# Side-chain changes in a minibinder for a corrinoid adenosyltransferase

This site on the corrinoid adenosyltransferase from Paracholeplasma mixes greasy side chains with charged ones, across helices and loops. A binder has to cover the nonpolar parts without stranding charges away from water or a partner. All structures and outcomes here are computed, and no gain or loss of binding has been checked by experiment.

Target sequence: MKIYTKRGDLGETDLIGKRTLKSDVIIELVGQIDEACVRIAYCKHEINHQEVLDELSSINNHLFTISSALVDVNHRLNLSISDQSVASLEMKIDQIEASLVPLKNFITYDGTLAAIHISSLRSQIRSIERLLVKVEANKEMIQYVNRLSDYLFVLMRQINKEAGNKEKKLETIK

Starting 78-residue binder: SLDEELREQLKGLSPERRDRIRILLRIIIRKAAESDEDERRDYAAIFVFLARIYGGMSPEEARRLFLRLVREVREERQ

Predicted complex (target, then binder):
């Protein structure tokens, strides 16, 4: 048995009733969101901090909501991201930043395995944000994903600090 | 029951992921059971897409499941 179908994943396109450039981007977005959820699972495997685990589960739920809303093209389900979800991320960013030394330089993304997985997740989230903008997704969805990138950055720094890892500066031109 | 059947179809997933998908698919089936044919087509497309991406079903399996579950919900309401 072949493990792939020849251009044959047209089923998703056919199910939404037509092939368009926008629906091709929506299909890519849903695939990337599914990848992000797998990357969240890797992060959770490496993290023992219950508050972080709870937030990663909440992020997983919000990403599932975004994915479901993207395929609900006729808005039958009224799926949305609330302003309170964005505000919650902002509050958590502020809490983490209060415990970090301000950055003076760009830093590298190495460190513990947990921090590396968080960095990998952040890279995926940035790609998802660009595609959400491209399909003109709901403003709150774009805001949530944008703020999520900031949260994952400060979380990476917190994890490395707590493990005793030194942040390495990118070499700068003086 | 609808919940029991959806749990069975999704048992290969983690409990957390299974519960989220099950709840949404249950809502879709119940709304589709109350819908006219055009609305039901929209719900079918959403159901099939989600069942395929998150549930690992083929499009035909997902479509057959959708139609069977909608019929069962309609029969319960009679």
């Amino acid at each position: 048995m072949k493990i792939y179908t020849k251009r044959g994943d047209l089923g998703e396109t056919d199910l939404i009733g037509k092939r368009t450039l926008k629906s091709d981007v929506i299909i890519e977005l849903v695939g990337q969101i599914d990848e992000a959820c797998v990357r969240i699972a890797y992060c959770k495997h490496e993290i023992n901090h219950q508050e972080v685990l709870d937030e990663l589960s909440s992020i997983n739920n919000h990403l599932f909501t975004i994915s479901s809303a993207l395929v609900d093209v006729n808005h039958r389900l009224n799926l949305s991201i609330s302003d309170q979800s964005v505000a919650s991320l902002e509050m958590k960013i502020d809490q983490i930043e209060a415990s970090l030394v301000p950055l003076k330089n760009f830093i590298t993304y190495d460190g513990t395995l947990a921090a590396i997985h968080i960095s990998s997740l952040r890279s995926q989230i940035r790609s998802i944000e660009r595609l959400l903008v491209k399909v003109e997704a709901n403003k709150e969805m774009i805001q949530y994903v944008n703020r999520l990138s900031d949260y994952l950055f400060v979380l990476m720094r917190q994890i490395n600090k707590e493990a005793g890892n030194k942040e390495k500066k990118l070499e700068t031109i003086k | 029951s609808l919940d029991e059947e959806l749990r069975e179809q999704l048992k290969g997933l983690s409990p957390e992921r299974r519960d989220r998908i099950r709840i949404l698919l249950r809502i879709i089936i119940r709304k589709a059971a109350e819908s006219d044919e055009d609305e039901r087509r929209d719900y079918a497309a959403i159901f099939v897409f989600l069942a395929r991406i998150y549930g690992g079903m083929s499009p035909e399996e997902a479509r057959r499941l959708f139609l069977r579950l909608v019929r069962e919900v309609r029969e319960e309401r009679q």

The binder faces the target mainly with its second and third helices. Each trial makes one change to the best design so far and is compared with it.

## Trial 1: phenylalanine in place of Leu50

With phenylalanine in place of Leu50, the design is expected to be a stronger binder. The third-helix leucine only grazes target Ser68 and Val71, whereas the ring rests against both and reaches Phe64, probably filling the space better. Binder Tyr54 also trades target Phe64 and Ser67 for a hydrogen bond to Asp34. Phe50 is carried forward.

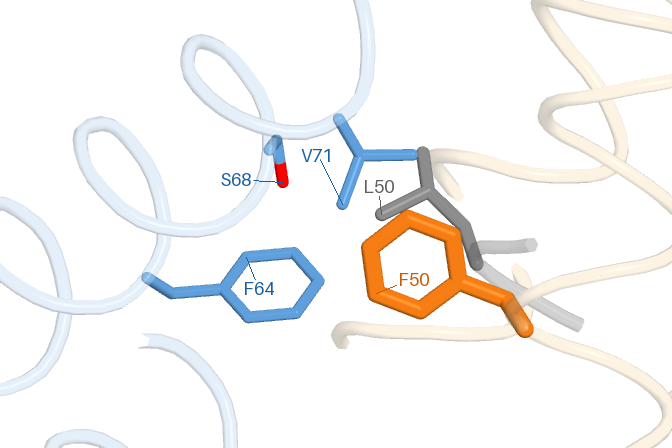
Leu50 (old side chain, gray) to phenylalanine (new, orange), with target Phe64, Ser68 and Val71 (blue). The close-ups each come from a single predicted structure, whose polar contacts are dashed; the text goes by what most predictions agree on, which may be fewer bonds.

## Trial 2: arginine in place of Ile46

Arginine in place of Ile46 ranks far lower. The third-helix isoleucine nestles against target Val71, Asp72 and Leu77, while the variant cannot be placed reliably on the target. A long, charged side chain probably fits this largely nonpolar spot poorly, despite the nearby aspartate.

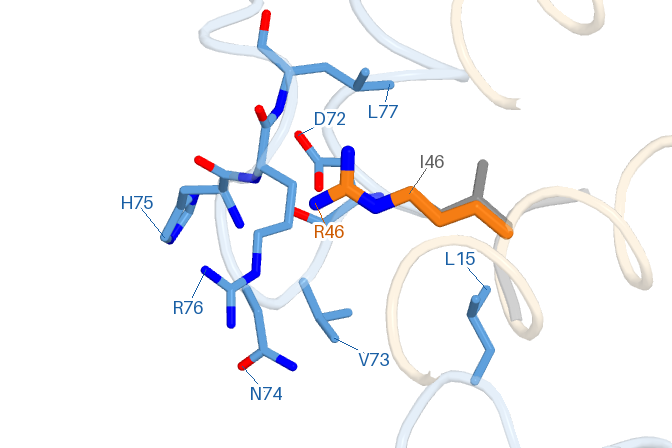
Ile46 to arginine, overlaid on the earlier pose, with target residues including Leu15, Asp72 and Leu77.

## Trial 3: threonine in place of Asp42

Putting threonine in place of Asp42 is predicted to be very damaging. From the third helix, the aspartate hydrogen-bonds to target Asn74 and forms a salt bridge with Arg76. Threonine lacks the charge for that bridge, which may be why no convincing complex emerges.

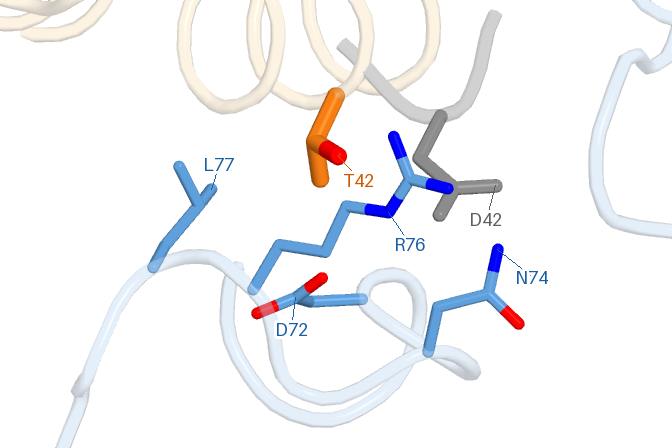
Asp42 to threonine, with target Asp72, Asn74, Arg76 and Leu77.

## Trial 4: aspartate in place of Glu37

Aspartate in place of Glu37 is predicted to be tolerated, with about the same rank. Neither acid makes lasting contact with the target from this third-helix position, so length seems to matter little, although the binder moves. Glu37 stays.

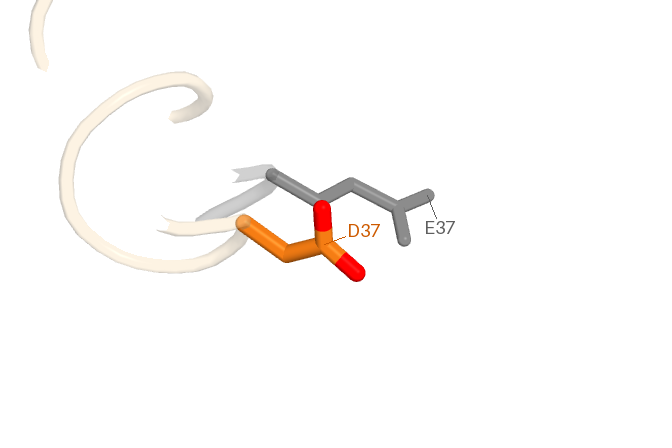
Glu37 to aspartate, with no target residue near enough to draw.

## Trial 5: methionine in place of Glu16

Methionine in place of Glu16 gives what is expected to be a weaker binder. The second-helix glutamate brushes target Lys44 and Asn60, and methionine brushes Cys37 and Asn60. Losing an acid near the lysine may be the cost, but these contacts are faint and the interface also rearranges, so the cause is uncertain.

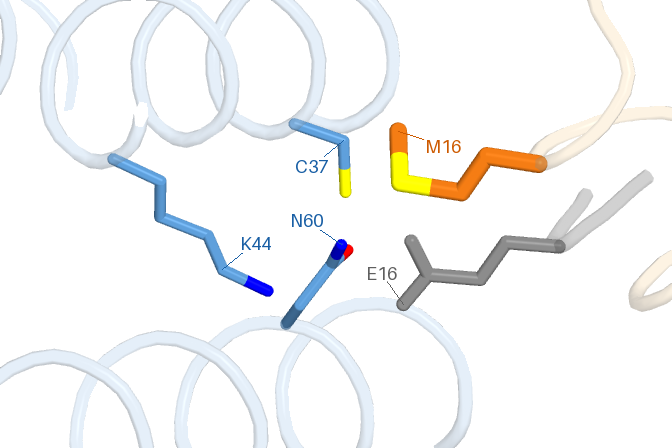
Glu16 to methionine, with target Cys37, Lys44 and Asn60.

## Trial 6: aspartate in place of Ile21

The design ranks far lower with aspartate in place of Ile21. Both side chains lie against target Phe64 from the second helix. The likely problem is chemistry: a carboxylate gives up water beside an aromatic ring and gets little in return.

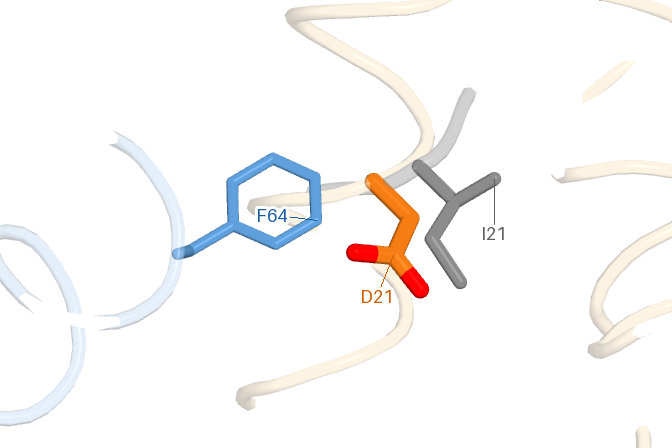
Ile21 to aspartate, with target Phe64.

## Trial 7: valine in place of Leu24

Valine in place of Leu24 is expected to make a much weaker binder. This second-helix position still meets target Phe64, but the binder resettles, with its Phe50 leaving target Val71 and its Tyr54 leaving Asp34. Leucine's extra reach may hold the helices where those contacts can form.

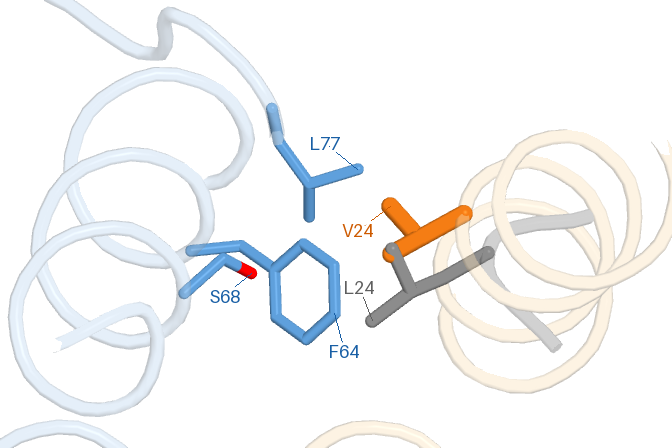
Leu24 to valine, with target Phe64, Ser68 and Leu77.

## Trial 8: tryptophan in place of Ile46

Tryptophan in place of Ile46 is predicted to be severely damaging. No dependable bound arrangement is found to replace isoleucine's fit against target Val71, Asp72 and Leu77. Tryptophan is hydrophobic but much bulkier, which suggests that room here is limited.

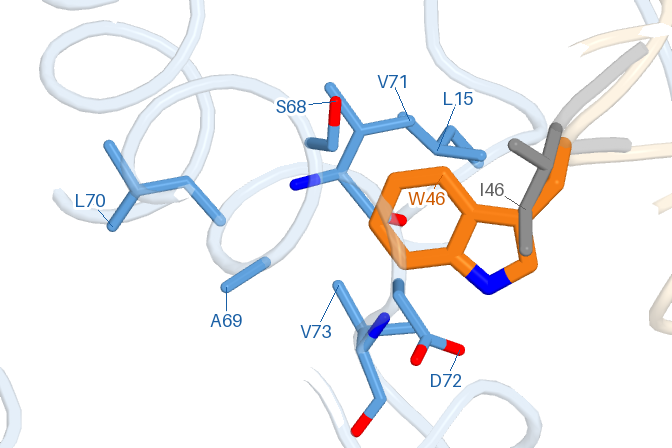
Ile46 to tryptophan, overlaid on the earlier pose, with target residues including Leu15, Val71 and Asp72.

## Trial 9: leucine in place of Ile46

Leucine in place of Ile46 ranks lower. It keeps target Val71, Asp72 and Leu77 and adds Leu15, but the binder repositions, and its Tyr54 leaves target Asp34 for Phe64. Since the two isomers are the same size, this position appears to select for shape too.

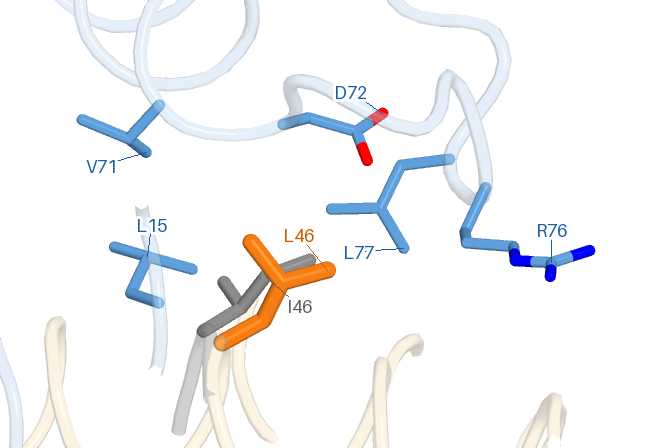
Ile46 to leucine, with target Leu15, Val71, Asp72, Arg76 and Leu77.

## Trial 10: leucine in place of Arg63

The rank is essentially unchanged with leucine in place of Arg63. The fourth-helix arginine hydrogen-bonds to the backbone of target Ile3 and leans on Leu10, while leucine finds no regular partner. Those contacts seem dispensable, or are offset as binder Phe49 gains target Ile27. Arg63 is retained.

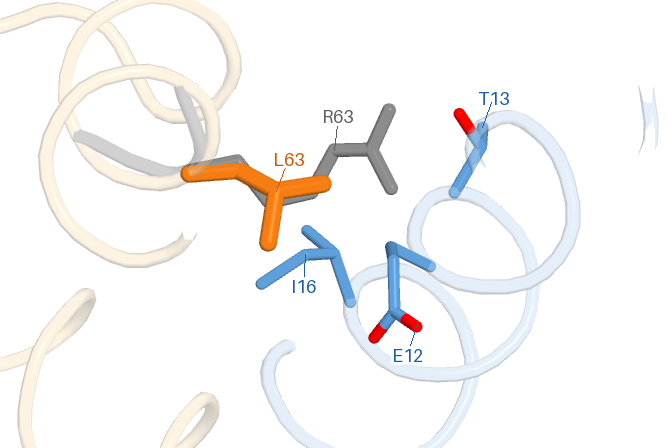
Arg63 to leucine, with the old binder overlaid on the new pose, near target Glu12, Thr13 and Ile16.

## Trial 11: asparagine in place of Arg52

Asparagine in place of Arg52 is predicted to be neutral. The third-helix arginine only skims target Gly11 and Glu12, so losing that touch probably costs little. Binder Tyr54 also loses its hydrogen bond to target Asp34, suggesting that this bond alone is not decisive. The change is not kept.

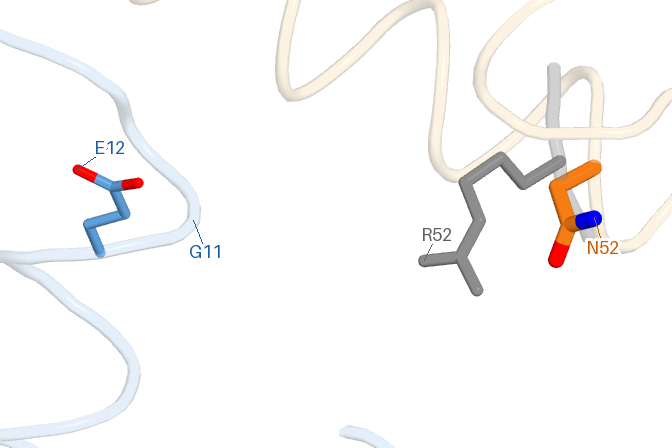
Arg52 to asparagine, with target Gly11 and Glu12.

## Trial 12: tyrosine in place of Ile28

With tyrosine in place of Ile28, a far weaker binder is expected. The second-helix isoleucine sits against Leu77 in a target loop, and the variant has no trustworthy docked position. The larger ring may crowd that loop.

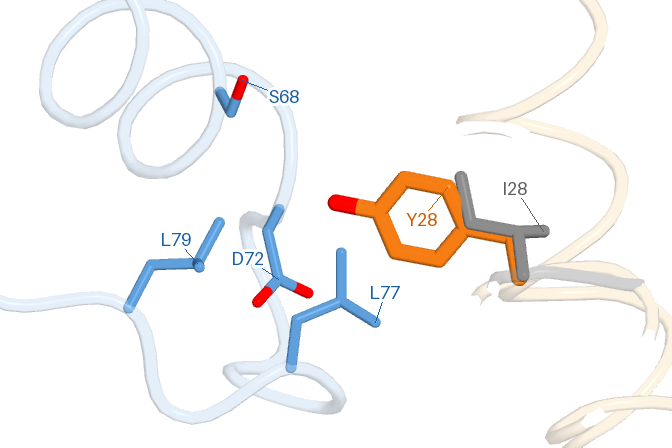
Ile28 to tyrosine, overlaid on the earlier pose, with target Ser68, Asp72, Leu77 and Leu79.

## Trial 13: leucine in place of Glu39

Leucine in place of Glu39 ranks much lower. The third-helix glutamate lies along target Arg76 and pairs with its charge. Leucine cannot form that salt bridge, a plausible reason why the modelled complex becomes unreliable.

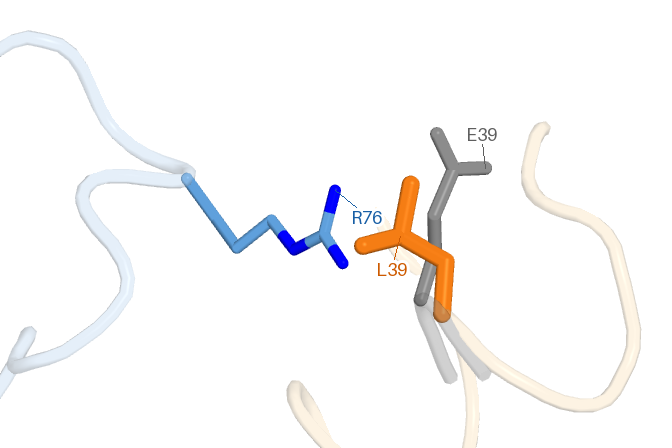
Glu39 to leucine, overlaid on the earlier pose, with target Arg76.

## Trial 14: arginine in place of Ile53

Arginine in place of Ile53 is predicted to be advantageous. Isoleucine has no consistent target partner from this third-helix position. As the binder adjusts, arginine reaches target Val30 and forms salt bridges with Glu12 and Asp34. Its long stem and positive tip seem well matched to a nonpolar patch beside acids. Arg53 is carried forward with Phe50.

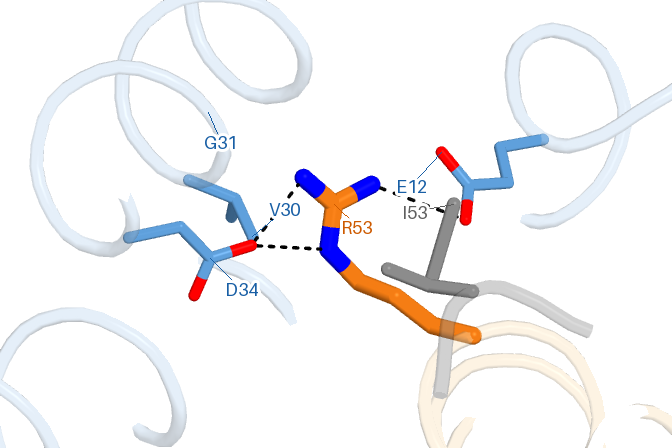
Ile53 to arginine, with target Glu12, Val30, Gly31 and Asp34.

## Trial 15: asparagine in place of Asp38

Asparagine in place of Asp38 ranks about level with the best design so far. Either side chain only glances off target Arg76 from the third helix, so this charge appears less important than those of binder Glu39 and Asp42. Asp38 remains.

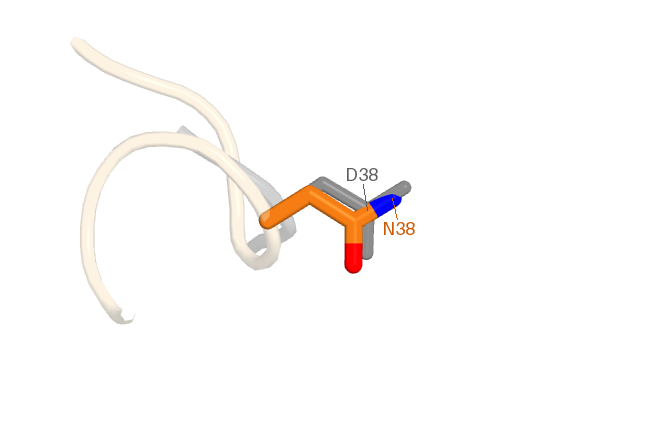
Asp38 to asparagine, with no target residue close enough to show.

## Trial 16: valine in place of Ile21

Valine in place of Ile21 yields what is expected to be a stronger binder. It keeps the contact with target Phe64 and, unlike aspartate, stays nonpolar. The binder reseats and its Phe50 leaves target Phe64, but that contact is also lost with aspartate, so the contacts do not explain the gain. Val21 is kept.

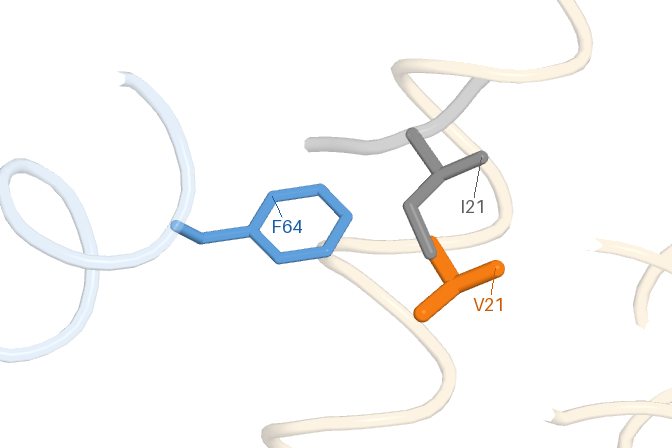
Ile21 to valine, with target Phe64.

## The resulting design

The best design overall combines Val21, Phe50 and Arg53. It ranks far higher than the start, and its interface is predicted with confidence.

Final sequence: SLDEELREQLKGLSPERRDRVRILLRIIIRKAAESDEDERRDYAAIFVFFARRYGGMSPEEARRLFLRLVREVREERQ

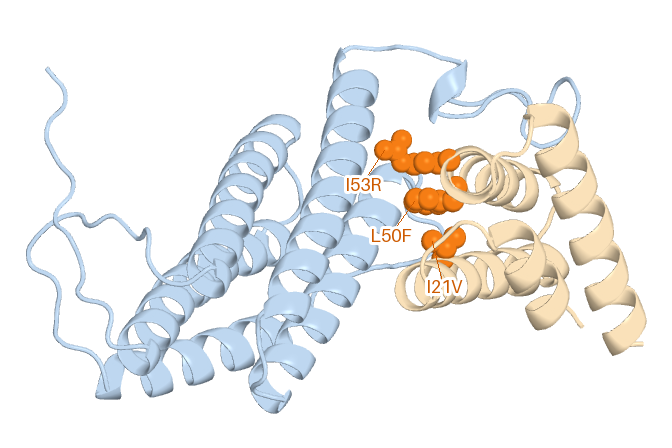
The final complex, with the target pale blue, the binder pale orange and the changed side chains as orange spheres.

## What this target wants from a binder

The predictions favor a closely fitted nonpolar center. Target Phe64 is best met by valine at binder position 21 and leucine at 24, and target Ser68 and Val71 by phenylalanine at 50. Isoleucine is preferred at binder positions 28 and 46, both against target Leu77.

Around that center, they favor complementary charges: binder Glu39 and Asp42 for target Arg76, binder Arg53 for target Asp34 and, less certainly, binder Glu16 near target Lys44. Binder positions 37, 38, 52 and 63 each tolerate the one alternative tried.

The changes to avoid, as modelled, are charge at binder positions 21 or 46, large rings at 28 or 46, and loss of the acid at 39 or 42. Even conservative swaps, such as valine at 24 or leucine at 46, are predicted to weaken binding.